How can a small protein grip a surface where hydrophobic side chains lie among charged ones? This site on the ribosome maturation factor RimM, from an Actinomycetota bacterium, poses that problem: covering nonpolar surface is favorable, but stripping water from an unpaired charge is costly.

Target sequence: MSSFVDLGVIKSKKGLKGEVKVKAFVGTELFEPEQVFFLSPPTDELKTLTVESIKQAKSHLVIKFKEITSAEKATKIQGHFLQVSSEDLPPDFYSPTELIGAEVNSKDGEFIGNVMDIEYGKAHDFFVVKSGAKKVRIAAVKQMVLKVDIKKKKIVVDLPEGLTDIEG

Starting 79-residue minibinder: MRERKLLGTKKPLDIKIRGKDENGKEVEYSIFVYLPKYEEGDKKYYEGQATIMIEPLDDDDDPFKFYRFIFYIYEEELQ

In silico complex, binder last:
């Protein structure tokens, strides 16, 4: 049984009233007023944060948490992650961070490499896959990512012909 | 819920450095180390986190990137 799942990371403060920029790792439907997140790691003063309001920006959320009442307090939580218990999530839910190390194979069964990193972008995220001595960036979209097995840490992708030759 | 007690959290490293990434774009590197200390049963340990964040300075058009390493330091027992 899993314990906690990262749903986002606090990037930086925004403004003077304690708002923060948050990069969501998942769909934004889990970021709603009154939602409570565990702060990871916690501070001496704060173990949880409660959403007061949310604004959608281009590549991040701007969140006001009830507990964060000043820019100074917002600065102190920069770099912390927002977590929920895995028991509070749908059974088939996953965060991309759970796939670091996963084996990546093509739909034809060819081993491509292992996920070494996630790049978080504006339109979509990328799996950074180590394939021997080189890296292949694979868009984390349903057109390219056909199957994800969290327990076995395996991903099946559909790559256009010649893509790996260009980046190699 | 975990059945562990937070004994305190230290932040031994909190550095911000502005520079250029591998493509020449202006970015801010933020480097943090957090050391929360827990008591769980008769064990005391740190569940530390080292994080590097790379954030574009020309607002939100470029990818946000971070690296995270979680590590454990055990003090064994309090005798």
């Amino acid at each position: 049984m899993s314990s906690f799942v990262d749903l986002g990371v606090i990037k930086s403060k925004k403004g003077l009233k304690g708002e923060v920029k948050v990069k969501a790792f998942v769909g934004t439907e889990l970021f709603e007023p009154e939602q409570v997140f565990f702060l990871s790691p916690p501070t001496d003063e704060l173990k949880t944060l409660t959403v007061e309001s949310i604004k959608q920006a281009k590549s991040h959320l701007v969140i006001k948490f009830k507990e964060i009442t000043s820019a100074e307090k917002a600065t102190k939580i920069q770099g912390h992650f927002l977590q929920v218990s895995s028991e509070d999530l749908p059974p088939d839910f996953y965060s991309p961070t759970e796939l670091i190390g996963a084996e990546v194979n093509s739909k034809d069964g060819e081993f491509i490499g292992n996920v070494m990193d996630i790049e978080y972008g504006k339109a979509h995220d990328f799996f950074v896959v180590k394939s021997g001595a080189k890296k292949v960036r694979i868009a984390a979209v349903k057109q390219m990512v056909l199957k994800v097995d969290i327990k076995k840490k395996k991903i099946v992708v559909d790559l256009p012909e010649g893509l790996t030759d260009i980046e190699g | 819920m975990r059945e562990r007690k937070l004994l305190g959290t230290k932040k031994p490293l909190d550095i911000k450095i502005r520079g250029k990434d591998e493509n020449g774009k202006e970015v801010e590197y933020s480097i943090f180390v957090y050391l929360p200390k827990y008591e769980e049963g008769d064990k005391k340990y740190y569940e530390g986190q080292a994080t590097i964040m790379i954030e574009p300075l020309d607002d939100d058009d470029d990818p946000f990137k971070f690296y995270r390493f979680i590590f454990y330091i055990y003090e064994e027992e309090l005798q």

All structures and binding outcomes here are predictions, with no experimental measurements behind them. Each mutant is made from, and compared with, the best design so far, called the incumbent.

## Mutant 1: M53E, F64Q

Binder M53, in strand 4, lies against target K11 and G79; binder F64, in strand 5, touches target V9, K11 and K23. With both replaced, the modelled interaction gets much weaker, and the incumbent stays. No reliable pose emerges. Lost hydrophobic packing is a plausible cause, though the two effects cannot be separated.

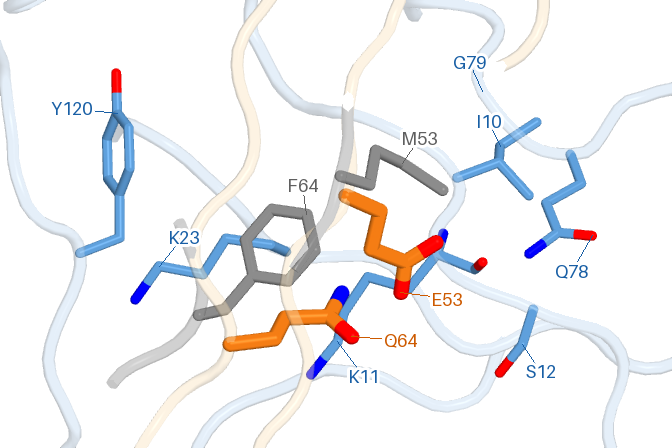
M53E and F64Q overlaid on the earlier pose, with old side chains gray, new ones orange, and target residues, including K11, K23 and G79, blue. Dashes in these pictures mark polar contacts in a single prediction; the text counts only contacts that most of the models share.

## Mutant 2: Y67R

Binder Y67, in strand 5, has no steady target partner. The modelled interaction hardly changes, so the mutation is dropped. Arginine forms a salt bridge with target D117, but an exposed ion pair may barely repay the cost of displacing water.

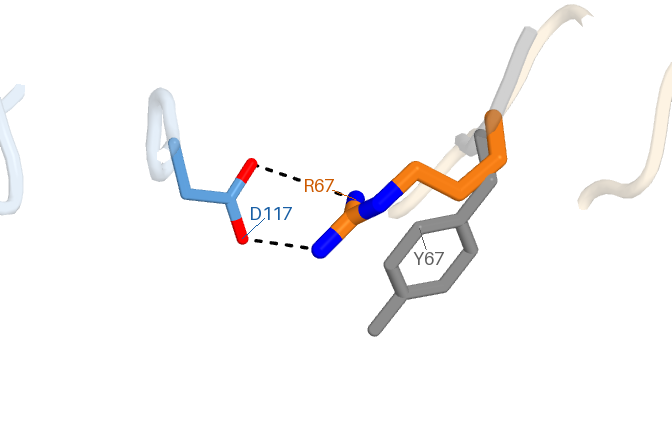
Y67R beside target D117.

## Mutant 3: Y34D, Q49H

In binder strand 3, Y34 touches target P41 and hydrogen-bonds to H80 and the Q78 backbone. Binder Q49, in strand 4, touches target F81 and bonds to the G79 backbone. The modelled interaction gets stronger, and both mutations are kept.

Aspartate retains the P41 and H80 contacts, while histidine settles against P41. Binder K11 gains a hydrogen bond to target H80, and binder R68 one to the target S40 backbone. This rearranged network may explain the gain, which cannot be assigned to either mutation alone.

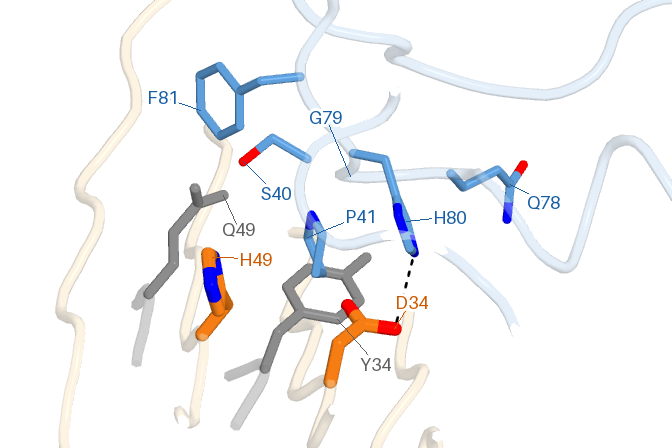
Y34D and Q49H near target P41, H80 and F81.

## Mutant 4: G8S, E77D

Binder G8, in strand 1, grazes target D44, while binder loop residue E77 makes no lasting contact. Modelled strength stays about level, and neither mutation is kept. The replacements remain just as peripheral, which probably explains the indifference.

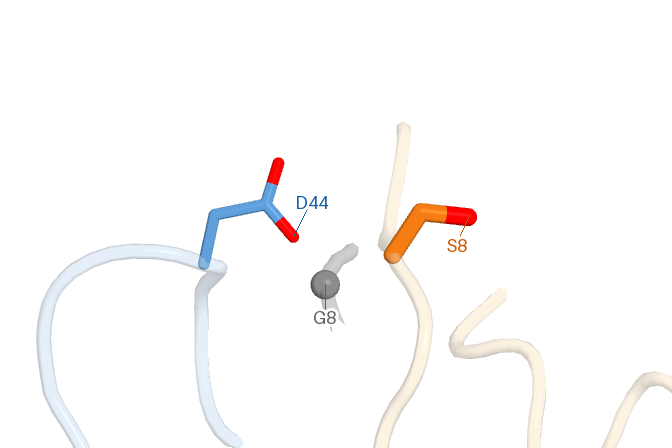
G8S beside target D44.

## Mutant 5: E55D, P63I

Binder E55, in strand 4, forms a salt bridge with target K11; binder P63, in a loop, has no steady partner. The pair strengthens the modelled interaction and joins the incumbent. Aspartate preserves the bridge, and isoleucine reaches target E119, Y120 and F126. Added nonpolar packing on the aromatic rings is a likely contributor, although neither mutation is tested alone.

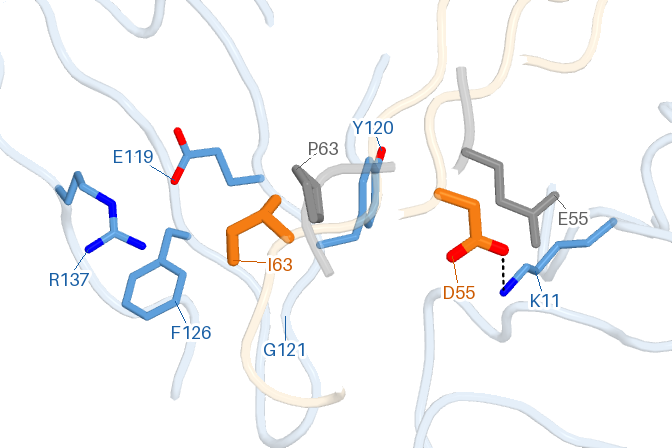
E55D and P63I with target K11, E119, Y120 and F126.

## Mutant 6: M53L

Binder M53 now touches target V9, K11 and G79. A stronger modelled interaction results, and leucine is carried forward. It keeps V9 and K11 and gives up G79, so new contacts do not explain the gain. Perhaps this less flexible hydrophobic side chain costs less to hold in place.

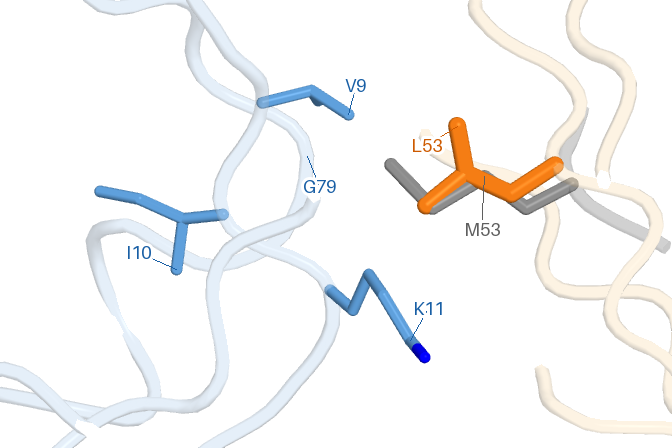
M53L near target V9, K11 and G79.

## Mutant 7: K11E, D34M

The binder's own K11, in a loop, hydrogen-bonds to target H80 and the Q78 backbone. Binder D34 touches target P41 and also bonds to H80. The modelled interaction is essentially unchanged, and the incumbent stands. Glutamate loses the lysine's contacts, while methionine lies across target P41, G79 and H80. Its packing, with a new bridge from binder D55 to target K23, may offset the lost bonds.

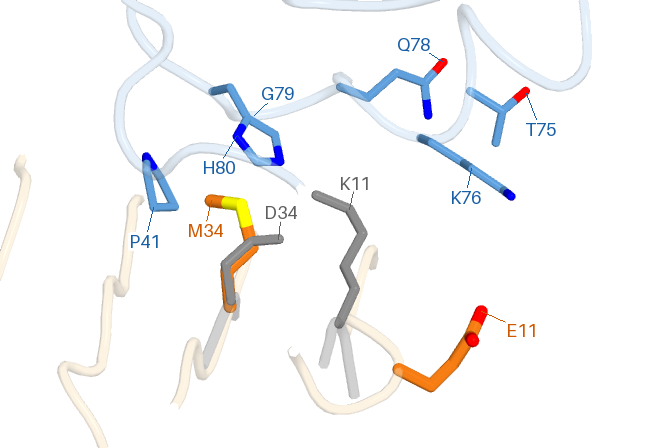
K11E and D34M near target P41, Q78 and H80.

## Mutant 8: F64R

Binder F64 rests against target V9, K11, K23 and Y120, sharing a backbone hydrogen bond with Y120. Arginine makes the modelled interaction far weaker and is rejected. The binder can no longer be placed confidently. A ring probably suits the lysines' hydrocarbon stems, whereas a positive charge is repelled by their tips.

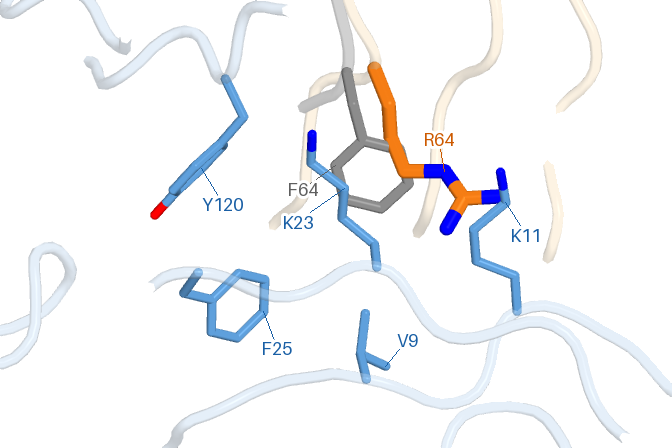
F64R overlaid on the earlier pose, near target V9, K11, K23 and Y120.

## Mutant 9: L53W, F64Y

Binder L53 and F64 both touch target V9 and K11, with F64 also reaching K23 and Y120. The modelled interaction weakens sharply, leaving the incumbent in place. Tryptophan keeps the leucine's partners, but tyrosine loses V9 and K11, and binder K16 loses its bond to the target K11 backbone. Two enlarged side chains may crowd this shared patch.

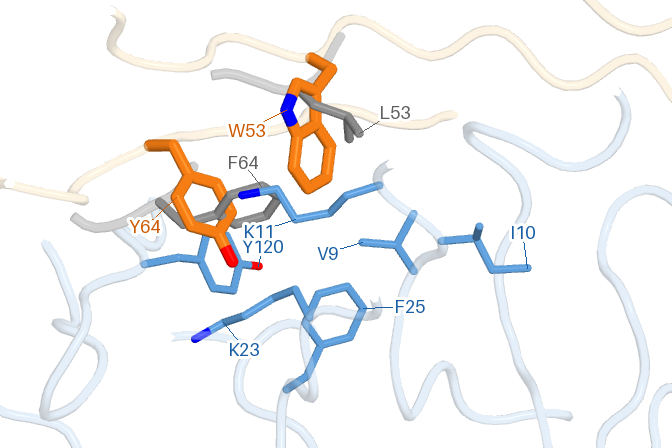
L53W and F64Y near target V9, K11, K23 and Y120.

## Mutant 10: K16H, H49W

Binder K16, in strand 2, bonds to the target K11 backbone, and binder H49 touches target P41. Here the modelled interaction gets stronger, giving a new incumbent. H16 only brushes the target, but W49 spreads over target S40, P41 and F81, and binder E28 gains a salt bridge to target K11. A broad indole plausibly suits the proline and phenyl rings, though its contribution is not isolated.

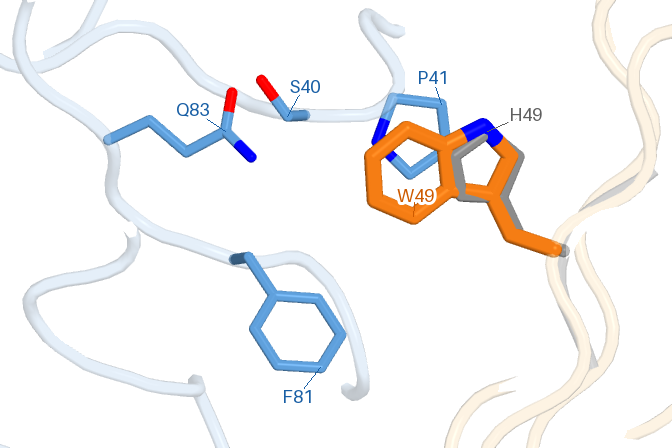
H49W with target S40, P41 and F81.

## Mutant 11: D34Y

Binder D34 contacts target P41 and H80, hydrogen-bonding to the latter. Restoring the original tyrosine makes the modelled interaction much weaker, so aspartate stays. Tyrosine still touches both but bonds instead to the target P42 backbone, and binder K11 loses target K76, Q78 and H80. With W49 now also on P41, there may be too little room for another rigid ring.

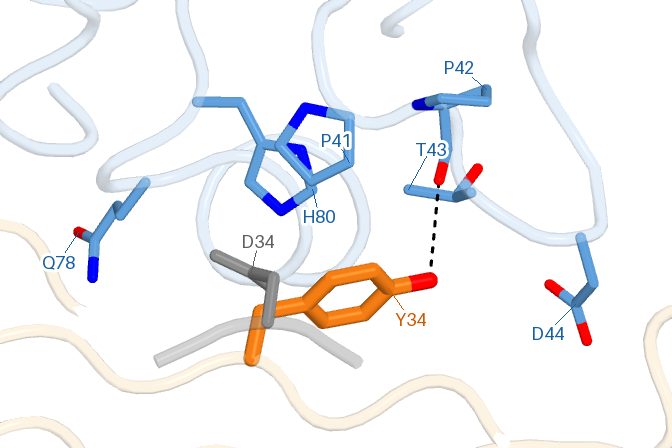
D34Y near target P41, P42 and H80.

## Mutant 12: Y38V, R68M

Binder Y38, in strand 3, just brushes target P42. Binder R68, in strand 5, pairs with target D6 and lies against F81. The outcome is a far weaker modelled interaction, and both mutations are discarded. Valine has no steady contact; methionine touches target P41 and F81 but cannot form the salt bridge. That loss may matter, but so may removing the tyrosine.

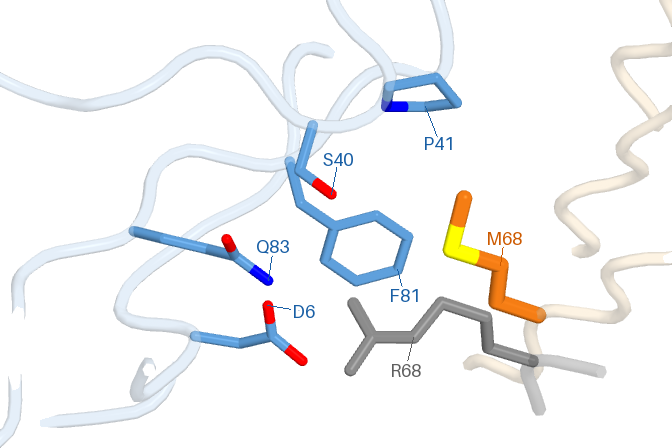
R68M near target D6, P41 and F81.

## Mutant 13: D14A, F66Y

In binder strand 2, D14 hydrogen-bonds to target Q78; in strand 5, F66 sits among target F25, F81 and Y120. The modelled interaction becomes much weaker, and the incumbent holds. Alanine touches Q78 without bonding, while tyrosine keeps the aromatic partners. The lost bond or a hydroxyl in nonpolar surroundings could be responsible.

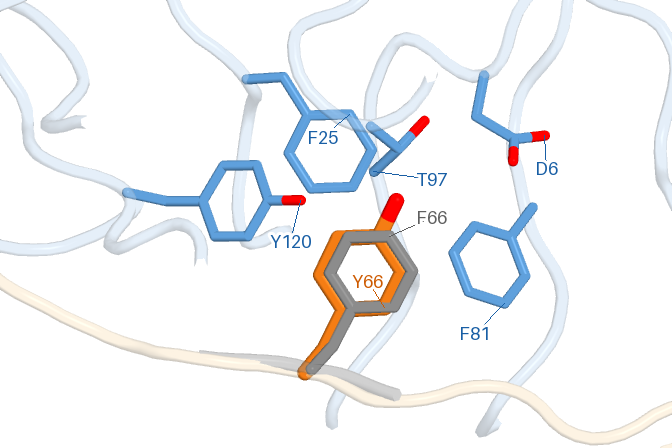
F66Y among target F25, F81 and Y120.

## Mutant 14: D14E, F66E

Binder D14 again starts bonded to target Q78, and binder F66 in the target's aromatic cluster. This pair greatly weakens the modelled interaction and is set aside. E14 preserves the bond, and E66 stays in the cluster, hydrogen-bonding to target Y120. Burying a carboxylate is the likelier penalty, although D14E may contribute.

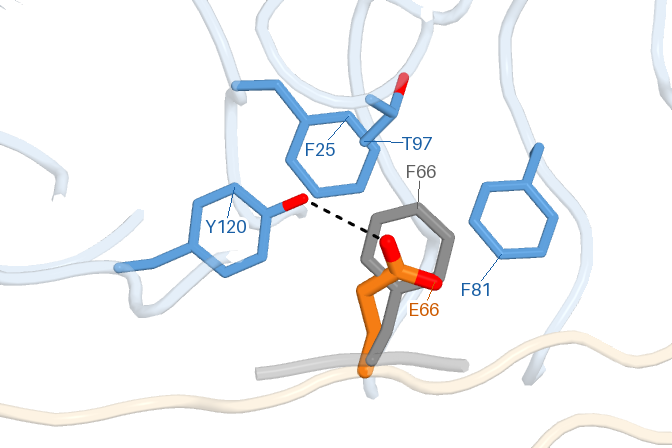
F66E among target F25, F81 and Y120.

## Mutant 15: Y38L

Binder Y38 makes only glancing contact with target P42. With leucine, the modelled interaction gets far weaker, so tyrosine remains. Leucine has no steady partner, and binder L6, T9 and K11 lose packing on target P42, T43 and K76, respectively. The tyrosine's own contacts do not explain this; it may brace the binder's sheet, which could also account for mutant 12.

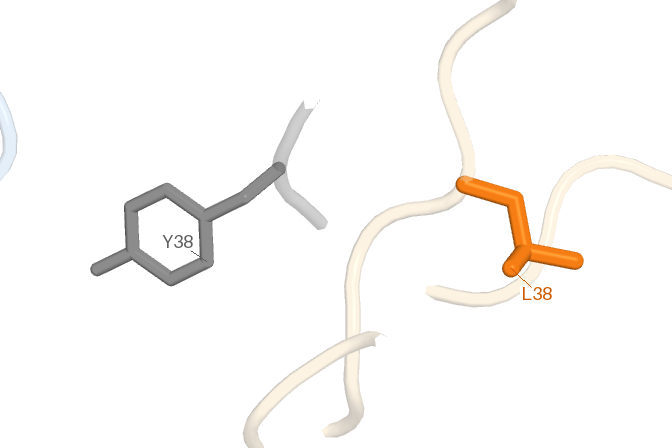
Y38L with the old binder overlaid on the new pose and no target residue close enough to draw.

## Mutant 16: D61N, R68L

Binder loop residue D61 grazes target S59, while binder R68 bridges to target D6 and touches F81. The modelled interaction is much weaker, and neither mutation is adopted. No dependable pose is available to inspect. Losing the D6 salt bridge is a reasonable suspect, but R68 is never changed alone.

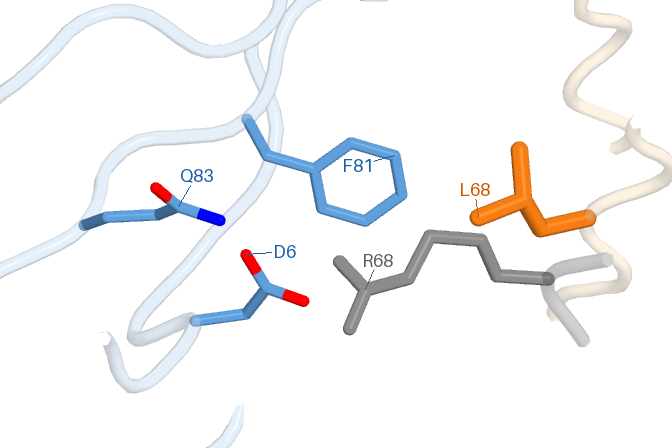
R68L near target D6, F81 and Q83.

## What the target wants

The best design overall is mutant 10, which differs from the start by Y34D, Q49W, M53L, E55D and P63I. Its modelled interaction is far stronger than that of the starting design.

Final sequence: MRERKLLGTKKPLDIHIRGKDENGKEVEYSIFVDLPKYEEGDKKYYEGWATILIDPLDDDDDIFKFYRFIFYIYEEELQ

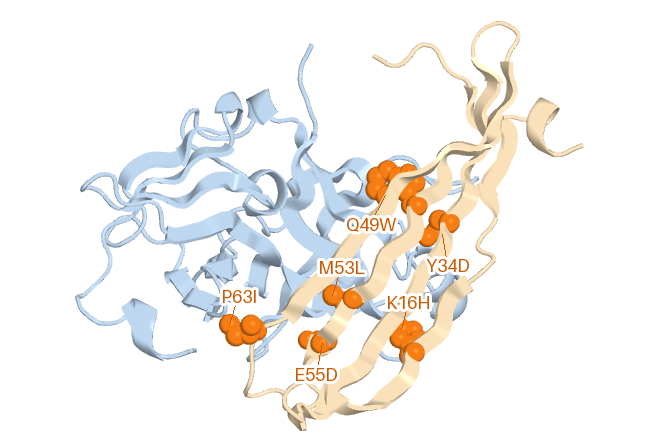
The final complex, with the target pale blue, the binder pale orange, and side chains that differ from the start as orange spheres.

The predictions favor a hydrophobic center on the binder: W49 over target P41 and F81, L53 against target V9 and K11, I63 on target F126, F64 by target K23 and Y120, and F66 among target F25, F81 and Y120. Around it they favor matched polar groups, with binder D34 at target H80, binder D55 among the target lysines, and binder R68 at target D6. They also favor keeping binder Y38, despite its minimal contact.

They disfavor arginine at binder position 64, leucine at 38, and tyrosine at 34 alongside W49. With less certainty, because those mutations come in pairs, they also disfavor polar groups at 66, enlarging 53 and 64 together or making both polar, and removing the charge at 68.